Interviewer: A glutamate on a loop of this SCP2 domain-containing protein sits among the antibody's heavy-chain loops. Here are the two partners.

The target sequence is: MRFGSNEYLQKVKEITNSDEKYEQMVKNEDATYTFIIEPEPEKGVKEGIVLGYSMKNGKMVDIWPGERETDFVISGSYGVWVDLVTGRMGVTSAFLQRKLRIRGEFSRILKLSKPTEYWIQLLRKIPTEFDGVYSKFNIGGES

The starting Fv is: VH: QVQLVQSGAEVKKPGASVKVSCKASGYTFTHSAIHWVRQAPGQGLEWMGYIRPEYDYTKYNEKFRGKATMTSDTSASTAYMELSSLRSDDTAVYYCARKGARERTFAYWGQGTTVTVSS VL: DIVMTQSPSTLSASVGDRVTITCKASQDVIDQLAWYQQKPGKAPKLLISDADTLQSGVPSRFSGSGSGTEFTLTISSLQPDDFATYFCQQSAGKPLTFGQGTKLEIK

A model of the two together, with the target as the first chain:
């Protein structure tokens, strides 16, 4: 399924809500997120992606395309997001290298860093098709 | 586009209360918090807190806890801020504001409501 | 609380001048810093978000820079419309806090 499509977003919600370890990691840290995936037209990614979701009591209660006001806003280029989702780069490394911009209350960002690394590993279970030059990194299905 | 329209100026005596309204339009009211910001005469800006209409959550700057009460009416797309036990040093302009989603800063402001507390 | 300290408090300059206003944070805010313009009797207007991102409809003579604890707002060629008070604001910690303001007076 195409990265950032409505089908992809629904699968993200399903996989997130099926994982008991992640649920326990975040059950006391209700938060809302916006992810901004910036286009790279020169690499065949002509349009960006904006999505958001809401976590409450360890469950994803809503996921949506587009912009809403959220507790955290995370932005980076499409290729950085491909590297994160495929495991070629860690979230902390991307932040320290200025490849991700993270907005929100810093004390909460620190609490969420380890759960976020784990959550991105869950996304690798989703069969994912990337655009442009990044299609060489497509993710097949996992058991 | 996005508009925040506040209720008119108020003159109050010490000990009274006042309720300022902020009517929102041009967006889905439950998708953004309404923040309140105070500006005393000739002074800077102070963040007072916010209400998130979707979850009915409030967050207060501790300085204003017990002084300010923030509520909303989703059916009217309106946020409210009530100030209790007014003192002369509560005289200020009170703004409602909304963040832009990507800016995460106050991209939209109401026109302000002047509250004057005098004996 | 994260204290935001602006300098100068008042700045007098002529049309065409390059002006710089500084803002210091008492703690590292990385780039969660905004700049606002406020004219008498009006609500603040957002000029710059994320330390250096110019808002739509804001003239290109405005720019922001800095990260961590020190930030600057620059007006490259001052225009008569730029007479106002300028505020910085951090959003990295609660409560959200503003600088005390810089009044820009045009001669």

How should we read the comparisons?

Designer: Every structure and binding outcome here is a computed prediction, and none is measured. Each mutant is compared with the parent, meaning the best design so far. Numbering runs sequentially along each chain and follows no antibody scheme.

Interviewer: What happens with light-chain I30V, in CDR-L1?

Designer: Predicted binding is about the same. Isoleucine rests against target F106, and valine keeps that contact with one carbon fewer. Either branched hydrophobic side chain seems adequate beside this ring. The parent keeps isoleucine.

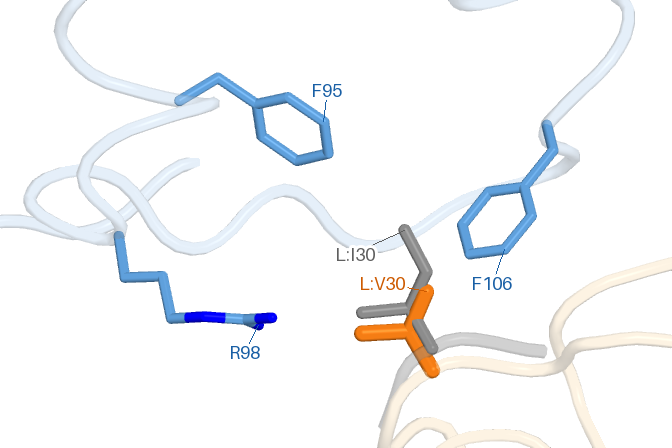
Light-chain I30V is shown near target F95, R98 and F106, with the old side chain gray, the new one orange and target residues blue. Throughout, dashed lines are the polar contacts of just the one model drawn; only those that persist from model to model count as bonds in the text.

Interviewer: And heavy-chain R52Y, in CDR-H2?

Designer: That mutant has weaker predicted binding. Arginine forms a salt bridge with target D71, whereas tyrosine makes a hydrogen bond to the backbone of target E69, the loop glutamate. The neutral bond probably cannot replace the charge pair, so arginine stays.

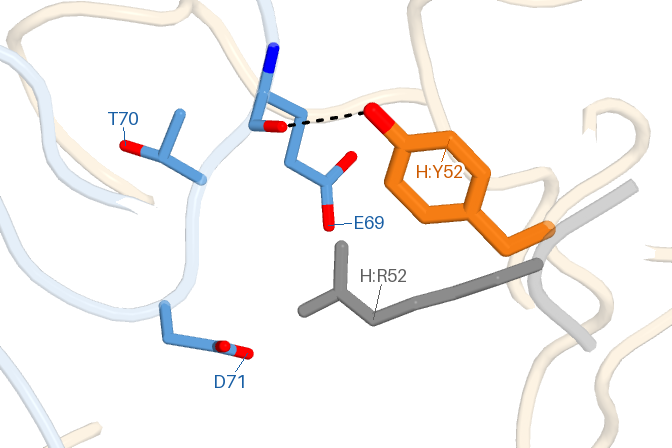
Heavy-chain R52Y appears with target E69, T70 and D71.

Interviewer: How does heavy-chain H31Y fare in CDR-H1?

Designer: It leaves predicted binding essentially unchanged. Both rings lie against target R68, and both residues bond backbone to backbone with target E69. That bond needs no particular side chain, which may explain the tolerance. Histidine remains.

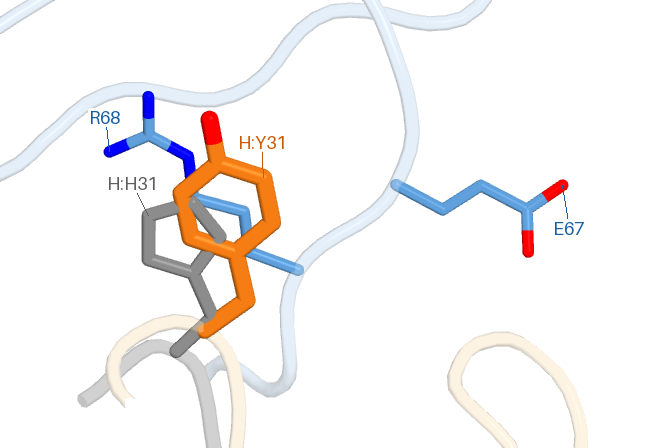
Heavy-chain H31Y is drawn beside target E67 and R68.

Interviewer: What about light-chain D31E, in CDR-L1?

Designer: Predicted binding holds level. Aspartate forms a salt bridge with target R101, and the longer glutamate preserves it while also leaning against that arginine. The extra contact brings no evident benefit, and the parent retains aspartate.

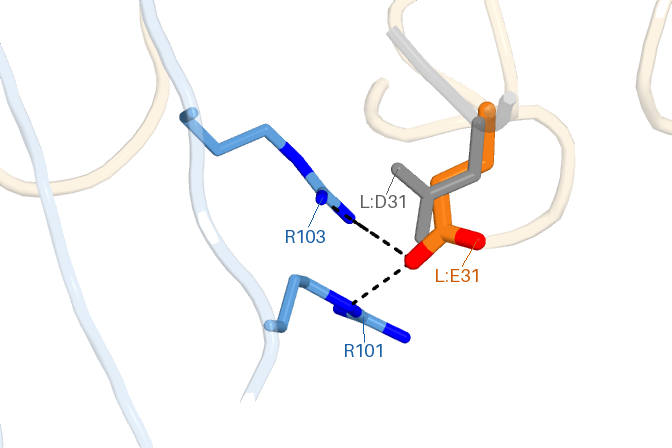
Light-chain D31E is shown with target R101 and R103.

Interviewer: What does heavy-chain Y55F do in CDR-H2?

Designer: Binding is predicted to be weaker, so tyrosine stays. It makes a hydrogen bond to target S54, and phenylalanine lacks the hydroxyl for that. Losing the bond is a possible cause, but the mutant's modelled placement is too uncertain to say what the new ring touches.

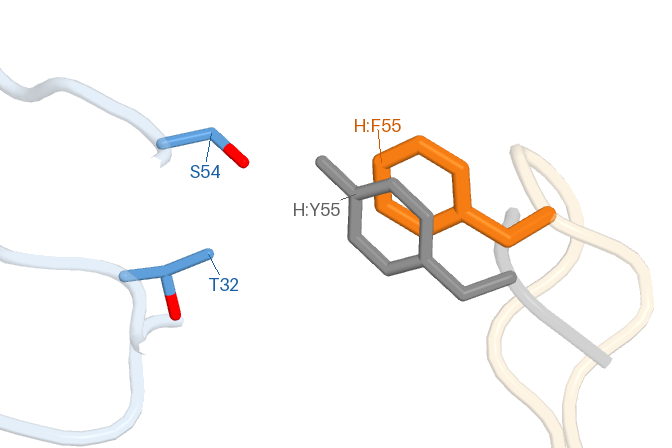
Heavy-chain Y55F appears near target T32 and S54.

Interviewer: And light-chain D50S, in CDR-L2?

Designer: There is no appreciable change in predicted binding. Aspartate forms salt bridges with target R101 and R103 and presses against the latter, while serine offers just a hydrogen bond to target R103. Perhaps those bridges yield little once the cost of drawing charges out of water is paid. The substitution is not carried forward.

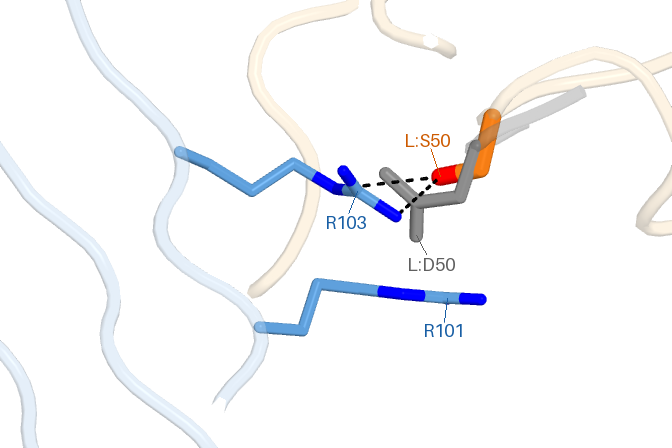
Light-chain D50S is drawn with target R101 and R103.

Interviewer: What comes of heavy-chain A101Y, in CDR-H3?

Designer: Predicted binding is stronger, and this mutant becomes the parent. Alanine touches only target E67, but tyrosine lies along target E67, R68 and E69. Heavy-chain S32 also gains a hydrogen bond to target E69. The broad ring likely helps by covering more of the loop and settling it against CDR-H1.

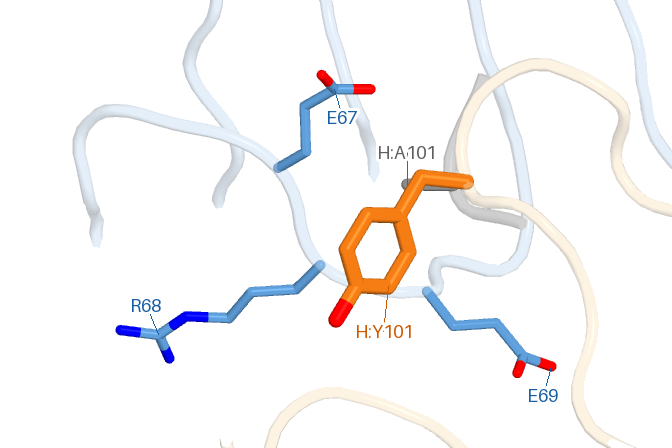
Heavy-chain A101Y is shown alongside target E67, R68 and E69.

Interviewer: How about its neighbor, heavy-chain G100N?

Designer: This gives stronger predicted binding and joins A101Y in the parent. Neither glycine nor asparagine makes a lasting contact with the target, and heavy-chain R104 loses its contact with target R103, so the contacts do not explain the gain. Replacing a flexible glycine might restrain CDR-H3, but that is conjecture.

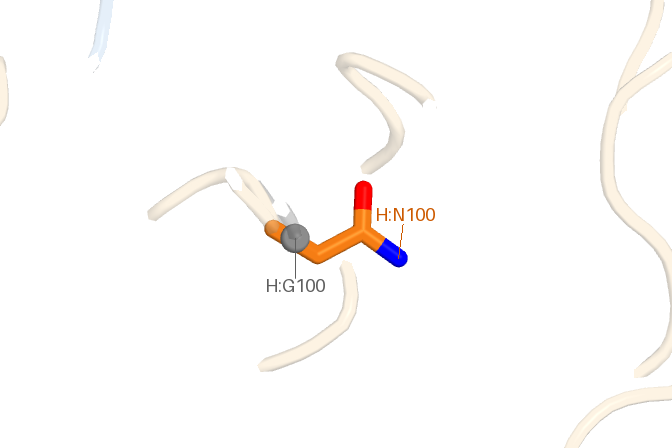
Heavy-chain G100N is shown with no target residue close enough to draw.

Interviewer: What happens with heavy-chain R104T, further along that loop?

Designer: Mutant and parent have similar predicted binding. Arginine bonds to the backbone of target T70 and D71 and rests against target V73. Threonine gives up those hydrogen bonds, keeps the valine contact and adds one with target R103. The trade appears roughly even, and arginine stays.

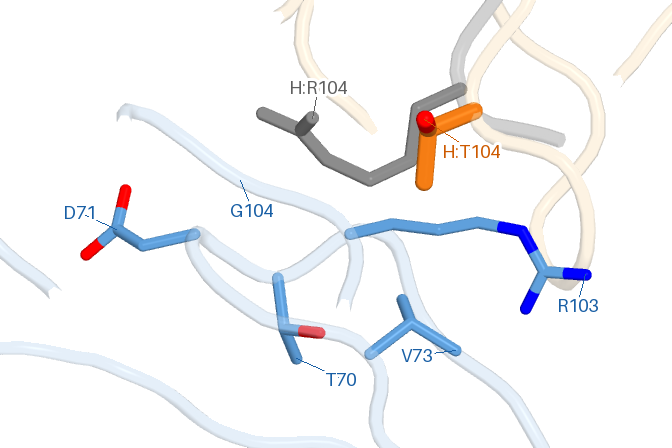
Heavy-chain R104T appears among target T70, D71, V73, R103 and G104.

Interviewer: And light-chain A92K, in CDR-L3?

Designer: Predicted binding is far weaker. Alanine nestles against target F106, with a hydrogen bond joining their backbones, whereas lysine hardly reaches that residue. Elsewhere, heavy-chain H35 loses its hydrogen bond to target E69, light-chain D31 its salt bridge with target R101, and light-chain Q32 its contact with target R103.

Heavy-chain R52 gains a salt bridge with target E69, evidently too little to compensate. A long, charged side chain probably cannot fit here without shifting both chains on the target. The parent keeps alanine.

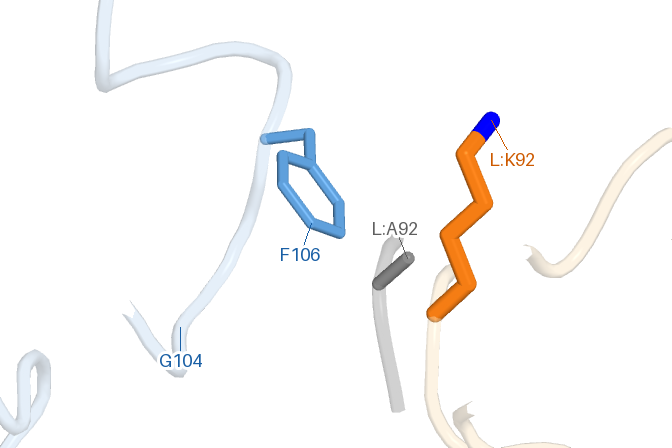
Light-chain A92K is drawn next to target G104 and F106.

Interviewer: What does heavy-chain R102H do in CDR-H3?

Designer: It makes predicted binding weaker. Both residues touch target I36, but only with arginine does the backbone at this position form a hydrogen bond to target R103. The shorter, mostly neutral histidine may seat the loop differently and suit the acidic surroundings less well. Arginine is retained.

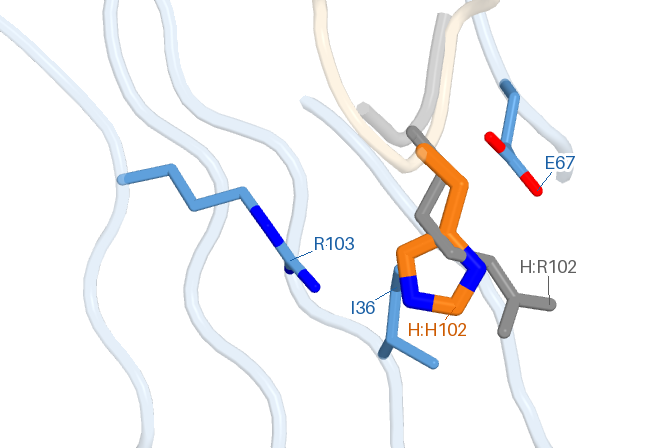
Heavy-chain R102H is shown with target I36, E67 and R103.

Interviewer: How does heavy-chain Y101T compare with the parent?

Designer: Weaker binding is predicted. Threonine touches target E67 and R68 and adds a hydrogen bond to the former. However, it loses tyrosine's contact with target E69, and the bond from heavy-chain S32 to that glutamate goes too. Alanine lacks the same interactions, which suggests that reach along the loop is what counts. Tyrosine stays.

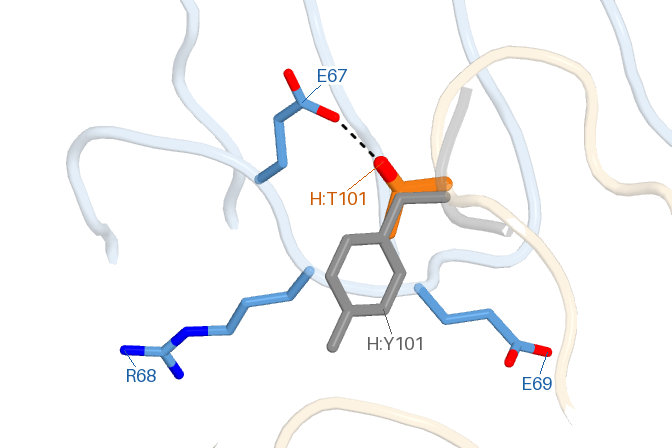
Heavy-chain Y101T appears beside target E67, R68 and E69.

Interviewer: What about heavy-chain Y57T, in CDR-H2?

Designer: Predicted binding comes out stronger, so the parent now carries heavy-chain Y57T/G100N/A101Y. Neither the large tyrosine nor the small threonine touches the target consistently, so the contacts leave this result unexplained.

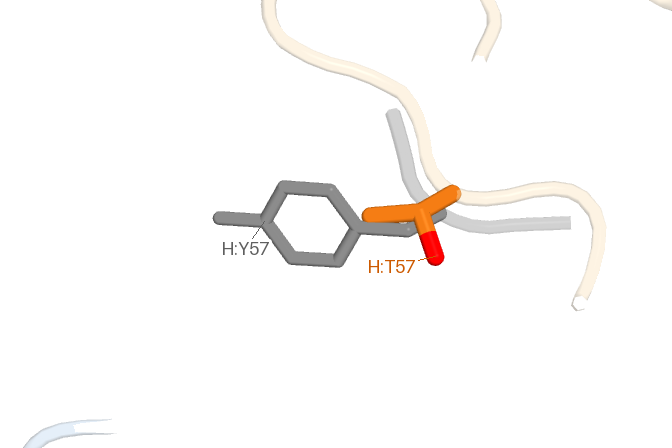
Heavy-chain Y57T is drawn without target residues, as none lies near enough.

Interviewer: And heavy-chain A33L, in CDR-H1?

Designer: Predicted binding stays about where it is. Leucine keeps the hydrogen bond from this position's backbone to target E69 and adds side-chain contact with it. Heavy-chain Y55 regains its bond to target S54, which this parent lacks, while heavy-chain R52 loses one to the backbone of target E69. These changes may cancel, and alanine remains.

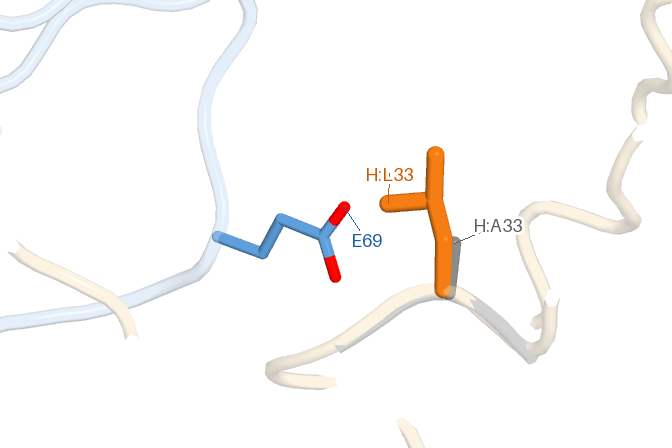
Heavy-chain A33L is shown next to target E69.

Interviewer: What comes of heavy-chain Y50D, in CDR-H2?

Designer: The substitution makes little difference to predicted binding. Tyrosine only grazes target D71, and aspartate has no persistent target contact. Heavy-chain E54 gains a salt bridge with target R68, and heavy-chain Y55 a hydrogen bond to target S54. Bringing an acid near target D71 might offset those gains. The parent keeps tyrosine.

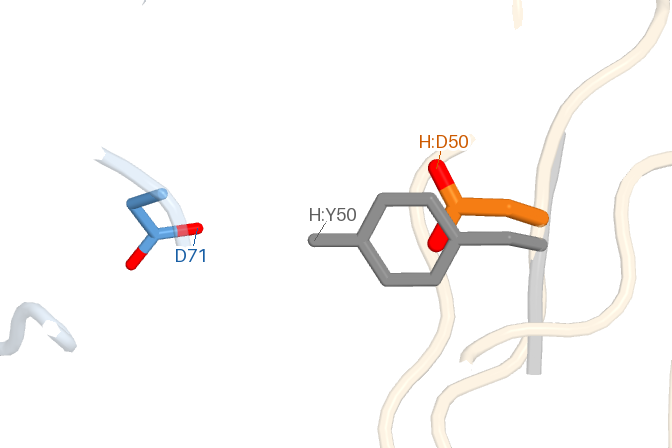
Heavy-chain Y50D appears with target D71.

Interviewer: Which design ranks best overall?

Designer: The one carrying heavy-chain Y57T/G100N/A101Y, with the light chain unchanged. Its predicted binding is far stronger than that of the starting Fv, and its interface is modelled with confidence.

Its sequence is: VH: QVQLVQSGAEVKKPGASVKVSCKASGYTFTHSAIHWVRQAPGQGLEWMGYIRPEYDTTKYNEKFRGKATMTSDTSASTAYMELSSLRSDDTAVYYCARKNYRERTFAYWGQGTTVTVSS VL: DIVMTQSPSTLSASVGDRVTITCKASQDVIDQLAWYQQKPGKAPKLLISDADTLQSGVPSRFSGSGSGTEFTLTISSLQPDDFATYFCQQSAGKPLTFGQGTKLEIK

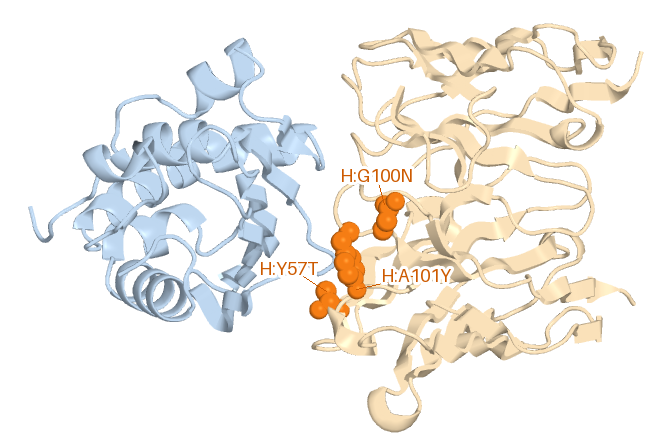
The whole final complex is shown with the target pale blue, the binder pale orange and the side chains of heavy-chain Y57T/G100N/A101Y as orange spheres.

Interviewer: So what does this target want from a binder?

Designer: The predictions favor a close grip on the largely acidic loop from target E67 to D71. Target E69 takes hydrogen bonds from heavy-chain H31, S32, A33, H35 and R52, several involving backbone atoms. A broad ring at heavy-chain 101 covers that loop better than alanine or threonine. Arginine is favored at heavy-chain 52, opposite target D71, and at heavy-chain 102, which in the final model touches target I36 and pairs with target E67.

On the light-chain side, they favor a small residue at 92, letting its backbone meet target F106, with isoleucine or valine at light-chain 30 beside the same ring. Either acid at light-chain 31 suits target R101, while light-chain 50 and heavy-chain 104 each tolerate a small polar replacement. Away from direct contact, asparagine at heavy-chain 100 and threonine at heavy-chain 57 are preferred, for unclear reasons.

The predictions argue against trading away the arginines at heavy-chain 52 and 102, shrinking heavy-chain 101 or, less certainly, removing the hydroxyl of heavy-chain Y55. Above all, they disfavor a long, charged side chain such as lysine at light-chain 92.